# Designing a minibinder against an Mss4-like protein from Agaricineae

Target sequence: MRKALISQPTEPDVEVRDGHHDVPAGIFEALKRRRAAPASKLVSDFEGGVSDLIQSADEASGTSRNKHDLLCPRAKCGSLILRAGVGKWVERASVQMEPLGTQSPDLAALPTPPETAQWWLITPSPMEFENVGFTRPVQSLTELGRKIKLLTCAECDLGPLGWSQEGGTEFWLACSRVAYRS

Starting binder: MSKEEKEELRKQMKFVLKIFYKMLEENNELMKKAAKEFGISEEDLDKLYLRIQKAGQKAIRKYFDELAQ

The two are predicted to dock like this:
Amino acid sequence: MRKALISQPTEPDVEVRDGHHDVPAGIFEALKRRRAAPASKLVSDFEGGVSDLIQSADEASGTSRNKHDLLCPRAKCGSLILRAGVGKWVERASVQMEPLGTQSPDLAALPTPPETAQWWLITPSPMEFENVGFTRPVQSLTELGRKIKLLTCAECDLGPLGWSQEGGTEFWLACSRVAYRS
Amino acid sequence: MSKEEKEELRKQMKFVLKIFYKMLEENNELMKKAAKEFGISEEDLDKLYLRIQKAGQKAIRKYFDELAQ
């Protein structure tokens, strides 16, 4: 039973008369992932910057949410990181996420603390993410006196996309380190 | 399956993922001890930690995706 569900039974081939394709849904989902690259942009690709990436604040909550799904910024990956509407836009001090003297070559540089950076805040649980991995606490990196864990793409391991304090309930993604579904 | 039923399965999946991540985080010291016993470096443990998360996320999501069909 389960093996048949994974590779879905072939639809009858006699139904060719209207040009519809009897492609199993699982195959279509795999093909969508392969085509993610042309469907996304980085923050630098938006004329208004981050302002083009936030929904109008809900008056009841006063919260500015991500307008677009957030994707892994690696073009060949594009895995879904966070669904639209889930993250809270926050401008706050930048956080050191690379070990001293290093820079992630595939990711945008961040302002040096205490200069401000723009973030998507996810609370209170990491379960709101779709495809995020967490490092073990990094010995050399702290925020407010606690070690931090780094967020990575669970599919391709690209990181650091963001951070969280060890034992914390706030998860921060850098707005410049994710892609945005078009 | 209805939109409401699929959303309930998604909530259940999120709960299972939360437990999975909590178990990993709370057992870091146990994993370090086991790695030492097996001659696994801290660097290699860091890599395995991410691989376990990737494998677990895939398995959990696959299970719930199959239930939603």

Nothing here was tested at the bench, so all structures and effects on binding are model predictions.

## 1. Gln53 to Tyr, Lys54 to Arg

The starting binder is our template. On its second helix, Gln53 hydrogen-bonds to the backbone of target Phe134, and Lys54 to that of Glu155. Substituting both appears, in the model, to impair binding severely. The variant cannot be placed reliably. Bulkier side chains may disrupt these bonds, but either substitution could be responsible.

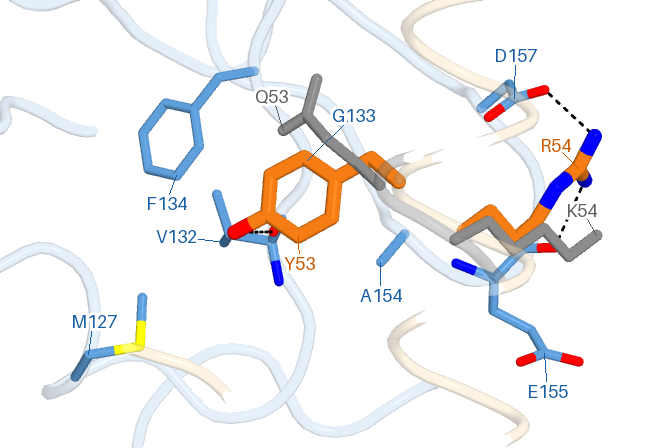
Gln53 to Tyr and Lys54 to Arg near target Phe134 and Glu155, with old side chains gray, new ones orange and target residues blue. Each close-up shows one of several predicted models, with close polar atoms joined by dashes; the text counts only contacts that most of the models share.

## 2. Glu25 to Lys, Leu50 to Ala

Glu25, on the first helix, forms a salt bridge with target Lys149 and a hydrogen bond to the Gly167 backbone. Leu50 grazes target Phe134, Thr135 and Thr152. The pair is predicted to destabilize the complex greatly. No dependable pose emerges, though charge repulsion and lost hydrophobic bulk are both plausible causes.

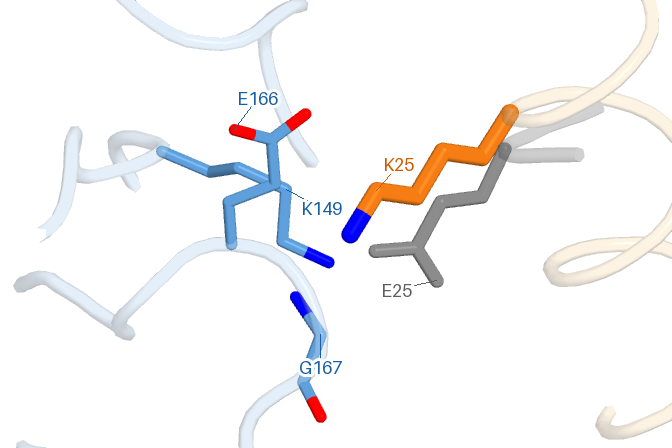
Glu25 to Lys, overlaid on the template pose, near target Lys149 and Gly167.

## 3. Glu42 to Gln

Glu42, on the second helix, holds target Arg136 through a salt bridge and a backbone hydrogen bond. Computed binding is weaker with Gln. The pose is uncertain, but since Gln keeps roughly the same shape, the missing charge is the likely cause.

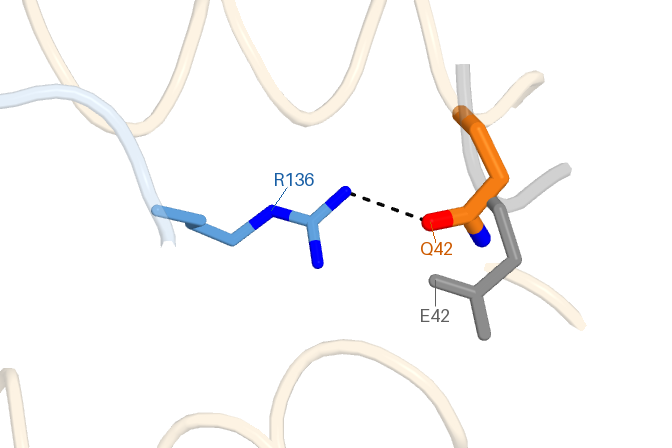
Glu42 to Gln beside target Arg136.

## 4. Leu45 to Met

Nearby Leu45 rests against target Arg136. The Met variant is a weaker predicted binder than the template. It gives no trustworthy pose; perhaps branched Leu supports the arginine better than flexible Met.

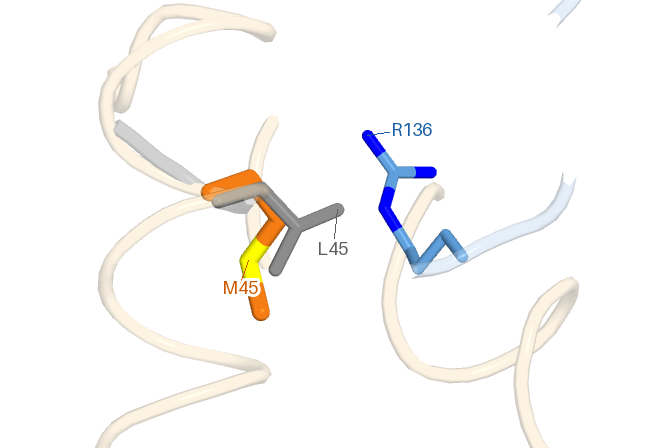
Leu45 to Met, overlaid on the template pose, beside target Arg136.

## 5. Glu42 to Pro

This substitution again replaces the acid paired with target Arg136. In the model, it appears to impair binding. The placement is unreliable, but Pro lacks both a charge and a backbone NH, consistent with Arg136 needing an acidic partner here.

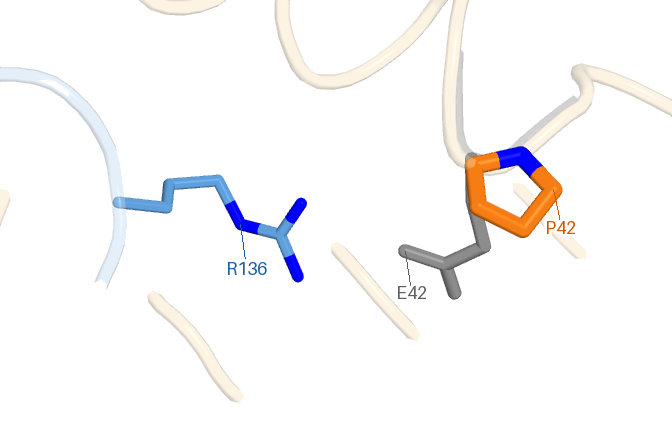
Glu42 to Pro beside target Arg136.

## 6. Glu25 to Lys

Glu25, the partner of target Lys149 and Gly167, now changes alone. The substitution is predicted to destabilize the complex. The pose is unresolved, though repulsion from Lys149 is a reasonable inference. The loss is smaller than in variant 2, suggesting that Leu50 to Ala did additional harm there.

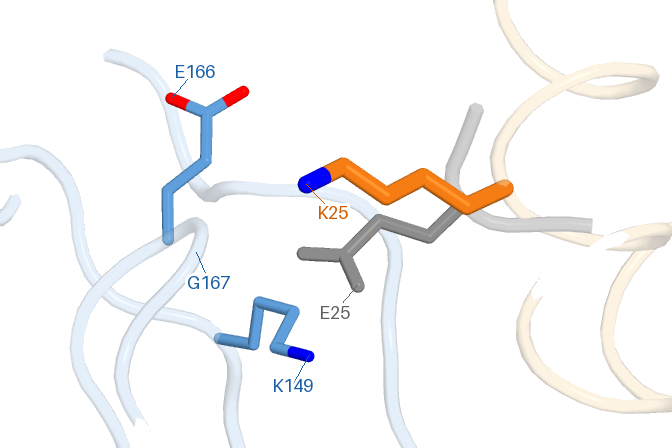
Glu25 to Lys alone, overlaid on the template pose, near target Lys149 and Gly167.

## 7. Lys62 to Leu

Lys62, late in the second helix, has no lasting target contact. Computed binding is essentially unaltered with Leu, so the template stays. Leu62 meets target Ala30 and Leu31, and binder Lys58 also reaches Leu31, while Glu25 loses its bond to Gly167. The gains and loss may cancel.

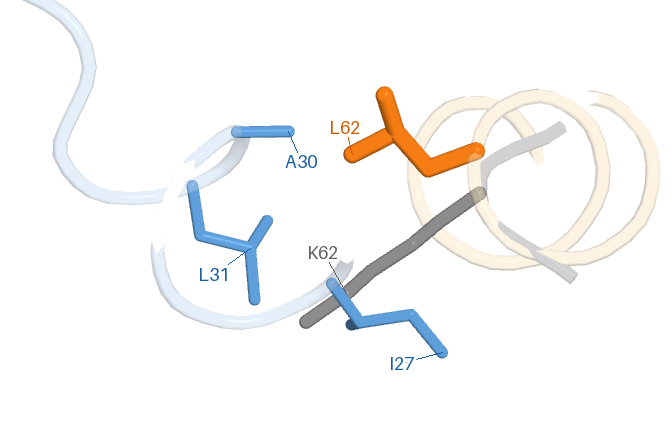
Lys62 to Leu near target Ala30 and Leu31, with the old binder overlaid on the new pose.

## 8. Gln57 to Met

Gln57 hydrogen-bonds to the backbone of target Val132. The Met variant is expected to be a weaker binder than the template. Met only brushes the surface, and binder Lys58 and Arg61 lose their salt bridges to target Glu155 and Glu130. The polar amide may help seat this stretch of helix.

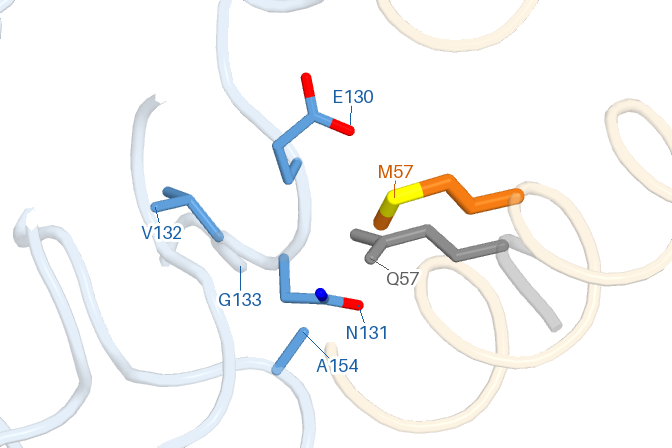
Gln57 to Met near target Glu130, Val132 and Ala154.

## 9. Tyr21 to Met, Glu25 to Tyr

Tyr21 lies against target Met127 and Phe134, while Glu25 pairs with Lys149. The double substitution appears to have little effect on modelled binding and is not kept.

The pose shifts: Met21 retains only Phe134, and Tyr25 contacts target Pro126, Phe134, Lys149 and Phe171 and hydrogen-bonds to Ser164. Binder Arg10 loses its salt bridge to Glu130. Aromatic packing may compensate for the lost interactions, so an acid at 25 is not the only option.

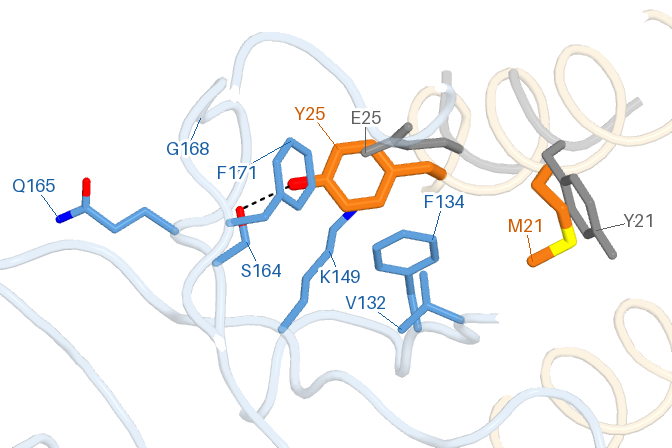
Tyr21 to Met and Glu25 to Tyr near target Phe134, Lys149 and Phe171, with the old binder overlaid on the new pose.

## 10. Asn28 to Glu, Gln53 to Phe

Asn28 hydrogen-bonds to target Arg136, and Gln53 to the Phe134 backbone. Together, the substitutions destabilize the predicted complex. Glu28 forms a salt bridge with Arg136, and Phe53 covers Gly133 and Phe134 without the hydrogen bond. Binder Tyr21 also loses touch with Phe134. As in variant 1, an aromatic at 53 is suspect, but neither variant isolates it.

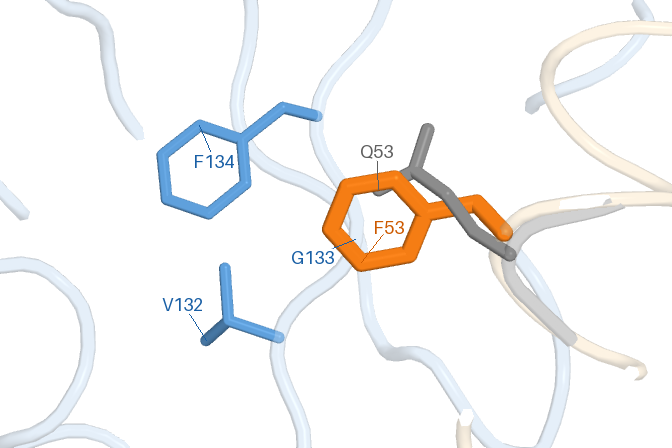
Gln53 to Phe near target Gly133 and Phe134, with the old binder overlaid on the new pose.

## 11. Lys32 to Glu

Lys32, on the first helix, makes only glancing contact with target Arg136. Computed binding is tighter with Glu, and this becomes the template. Glu32 forms a salt bridge with Arg136, so the gain probably comes from replacing a like charge with an opposite one.

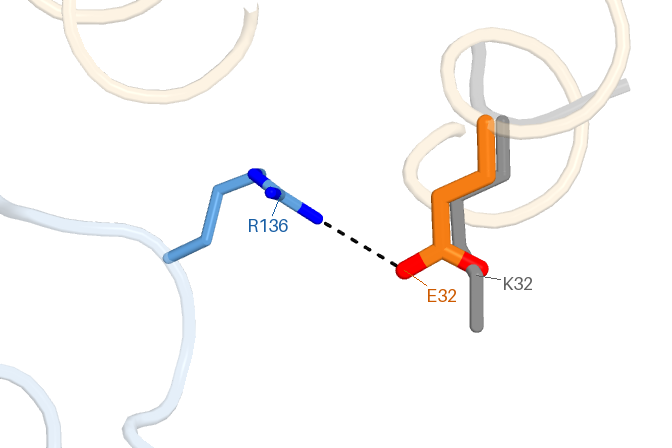
Lys32 to Glu beside target Arg136.

## 12. Glu29 to Pro, Leu50 to Met

Glu29 has no persistent target contact, and Leu50 skims the target around Gly133 to Thr135. This variant is a stronger predicted binder than the template, and both substitutions carry forward.

Met50 settles against Gly133, Phe134 and Thr135, binder Lys54 gains a salt bridge to target Asp157, and Pro29 stays clear of the target. The longer reach of Met is a plausible explanation, but Pro29 may also contribute.

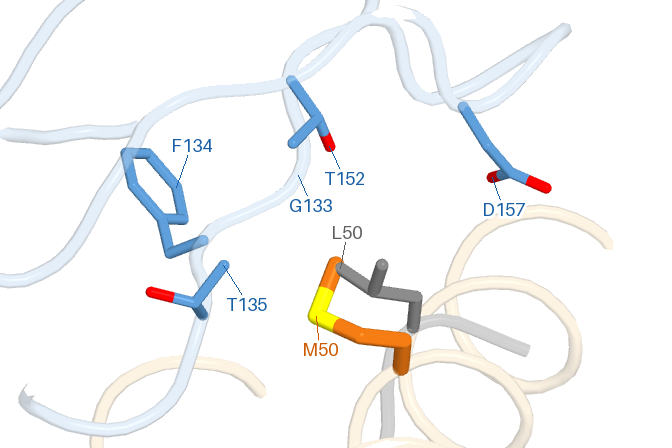
Leu50 to Met near target Gly133, Phe134 and Thr135.

## 13. Asn28 to Asp

Asn28 offers target Arg136 a neutral hydrogen-bond partner. Asp appears to impair modelled binding. It forms a salt bridge with Arg136, but binder Glu32 loses its own. The acids probably compete for an arginine that is already well supplied.

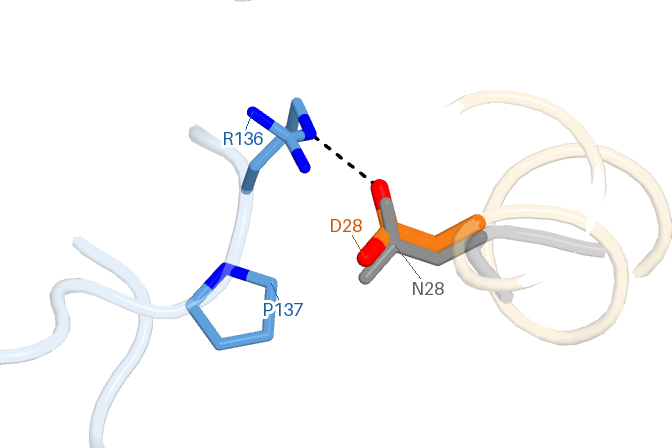
Asn28 to Asp near target Arg136 and Pro137.

## 14. Lys54 to Glu, Gln57 to Ala

In this template, Lys54 bonds to target Asp157 and the Glu155 backbone, while Gln57 lightly touches Glu130, Asn131 and Ala154. The substitutions are predicted to destabilize the complex sharply. The pose shifts, Glu54 faces the like charge of Asp157, and Ala57 loses contact. Repulsion is a likely factor, though the two effects cannot be separated.

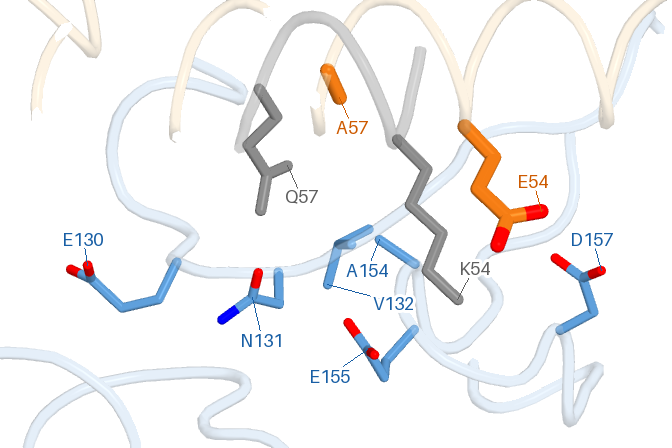
Lys54 to Glu and Gln57 to Ala near target Glu130, Glu155 and Asp157.

## 15. Glu42 to Lys

Glu42 still forms its salt bridge with target Arg136. Computed binding is weaker with Lys, which merely grazes Arg136 and Gln139. Gln, Pro and Lys all remove the negative charge, so that loss is the simplest shared explanation.

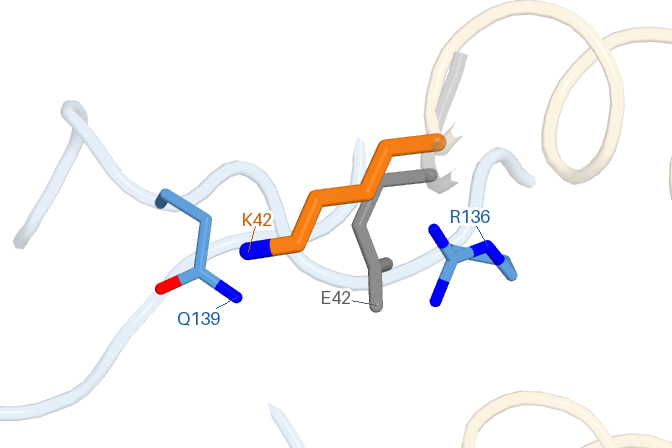
Glu42 to Lys near target Arg136 and Gln139.

## 16. Lys18 to Tyr

Lys18, on the first helix, leans on target Met127. The Tyr variant is a stronger predicted binder than the template and replaces it. Tyr18 keeps that contact, while binder Tyr21 gains contacts with target Pro126 and Phe171 and a hydrogen bond to Lys149. The ring probably suits the hydrophobic methionine and may help seat the helix.

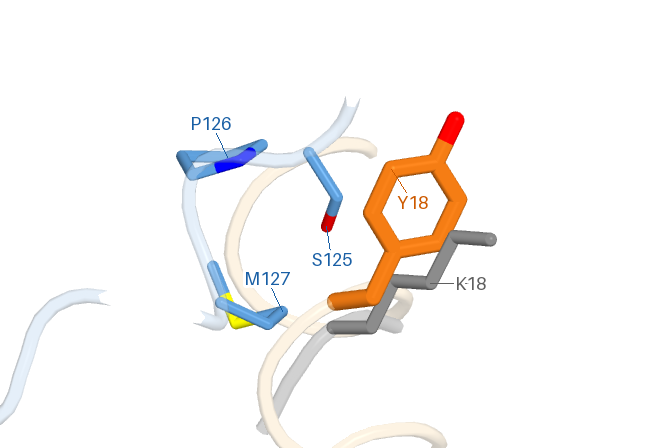
Lys18 to Tyr near target Pro126 and Met127.

## What this target wants from a binder

The best design is variant 16, carrying Lys18 to Tyr, Glu29 to Pro, Lys32 to Glu and Leu50 to Met. It is predicted to bind far better than the starting binder, with a confidently modelled interface.

Final binder: MSKEEKEELRKQMKFVLYIFYKMLEENNPLMEKAAKEFGISEEDLDKLYMRIQKAGQKAIRKYFDELAQ

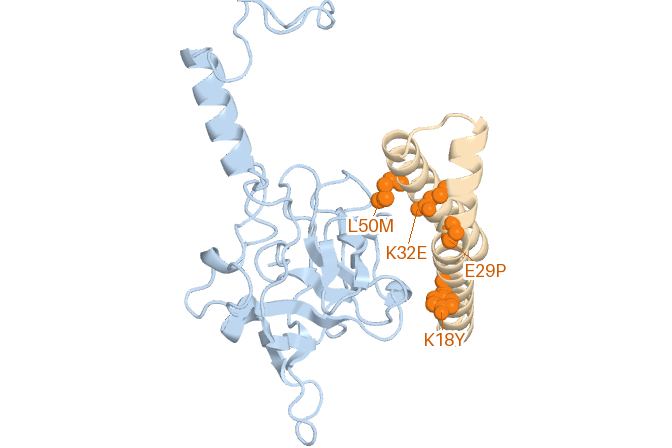
The final complex, with the target pale blue, the binder pale orange and side chains that differ from the start as orange spheres.

Around target Arg136, the predictions favor acids at binder positions 32, 42 and 46, neutral Asn at 28, and Leu45 and Tyr49 for packing. Avoid removing the charge at 42, adding an acid at 28 or putting Met at 45.

On the hydrophobic surface formed by target Pro126, Met127, Phe134 and Phe171, they favor Leu17, Tyr18 and Tyr21, with Met50 against Gly133 to Thr135. Binder Glu25 complements the adjacent target Lys149; Tyr there is tolerated alongside Met21, but Lys is disfavored.

Along the target's exposed backbone, the predictions favor keeping Gln53 and Gln57 as hydrogen-bond partners. Basic binder residues Arg10, Lys14, Lys54, Lys58 and Arg61 match the acidic surface of target Glu128, Glu130, Glu155 and Asp157. Avoid Met at 57, and be wary of aromatics at 53, Ala at 50 or 57, and Arg or Glu at 54, although these were tried only in pairs.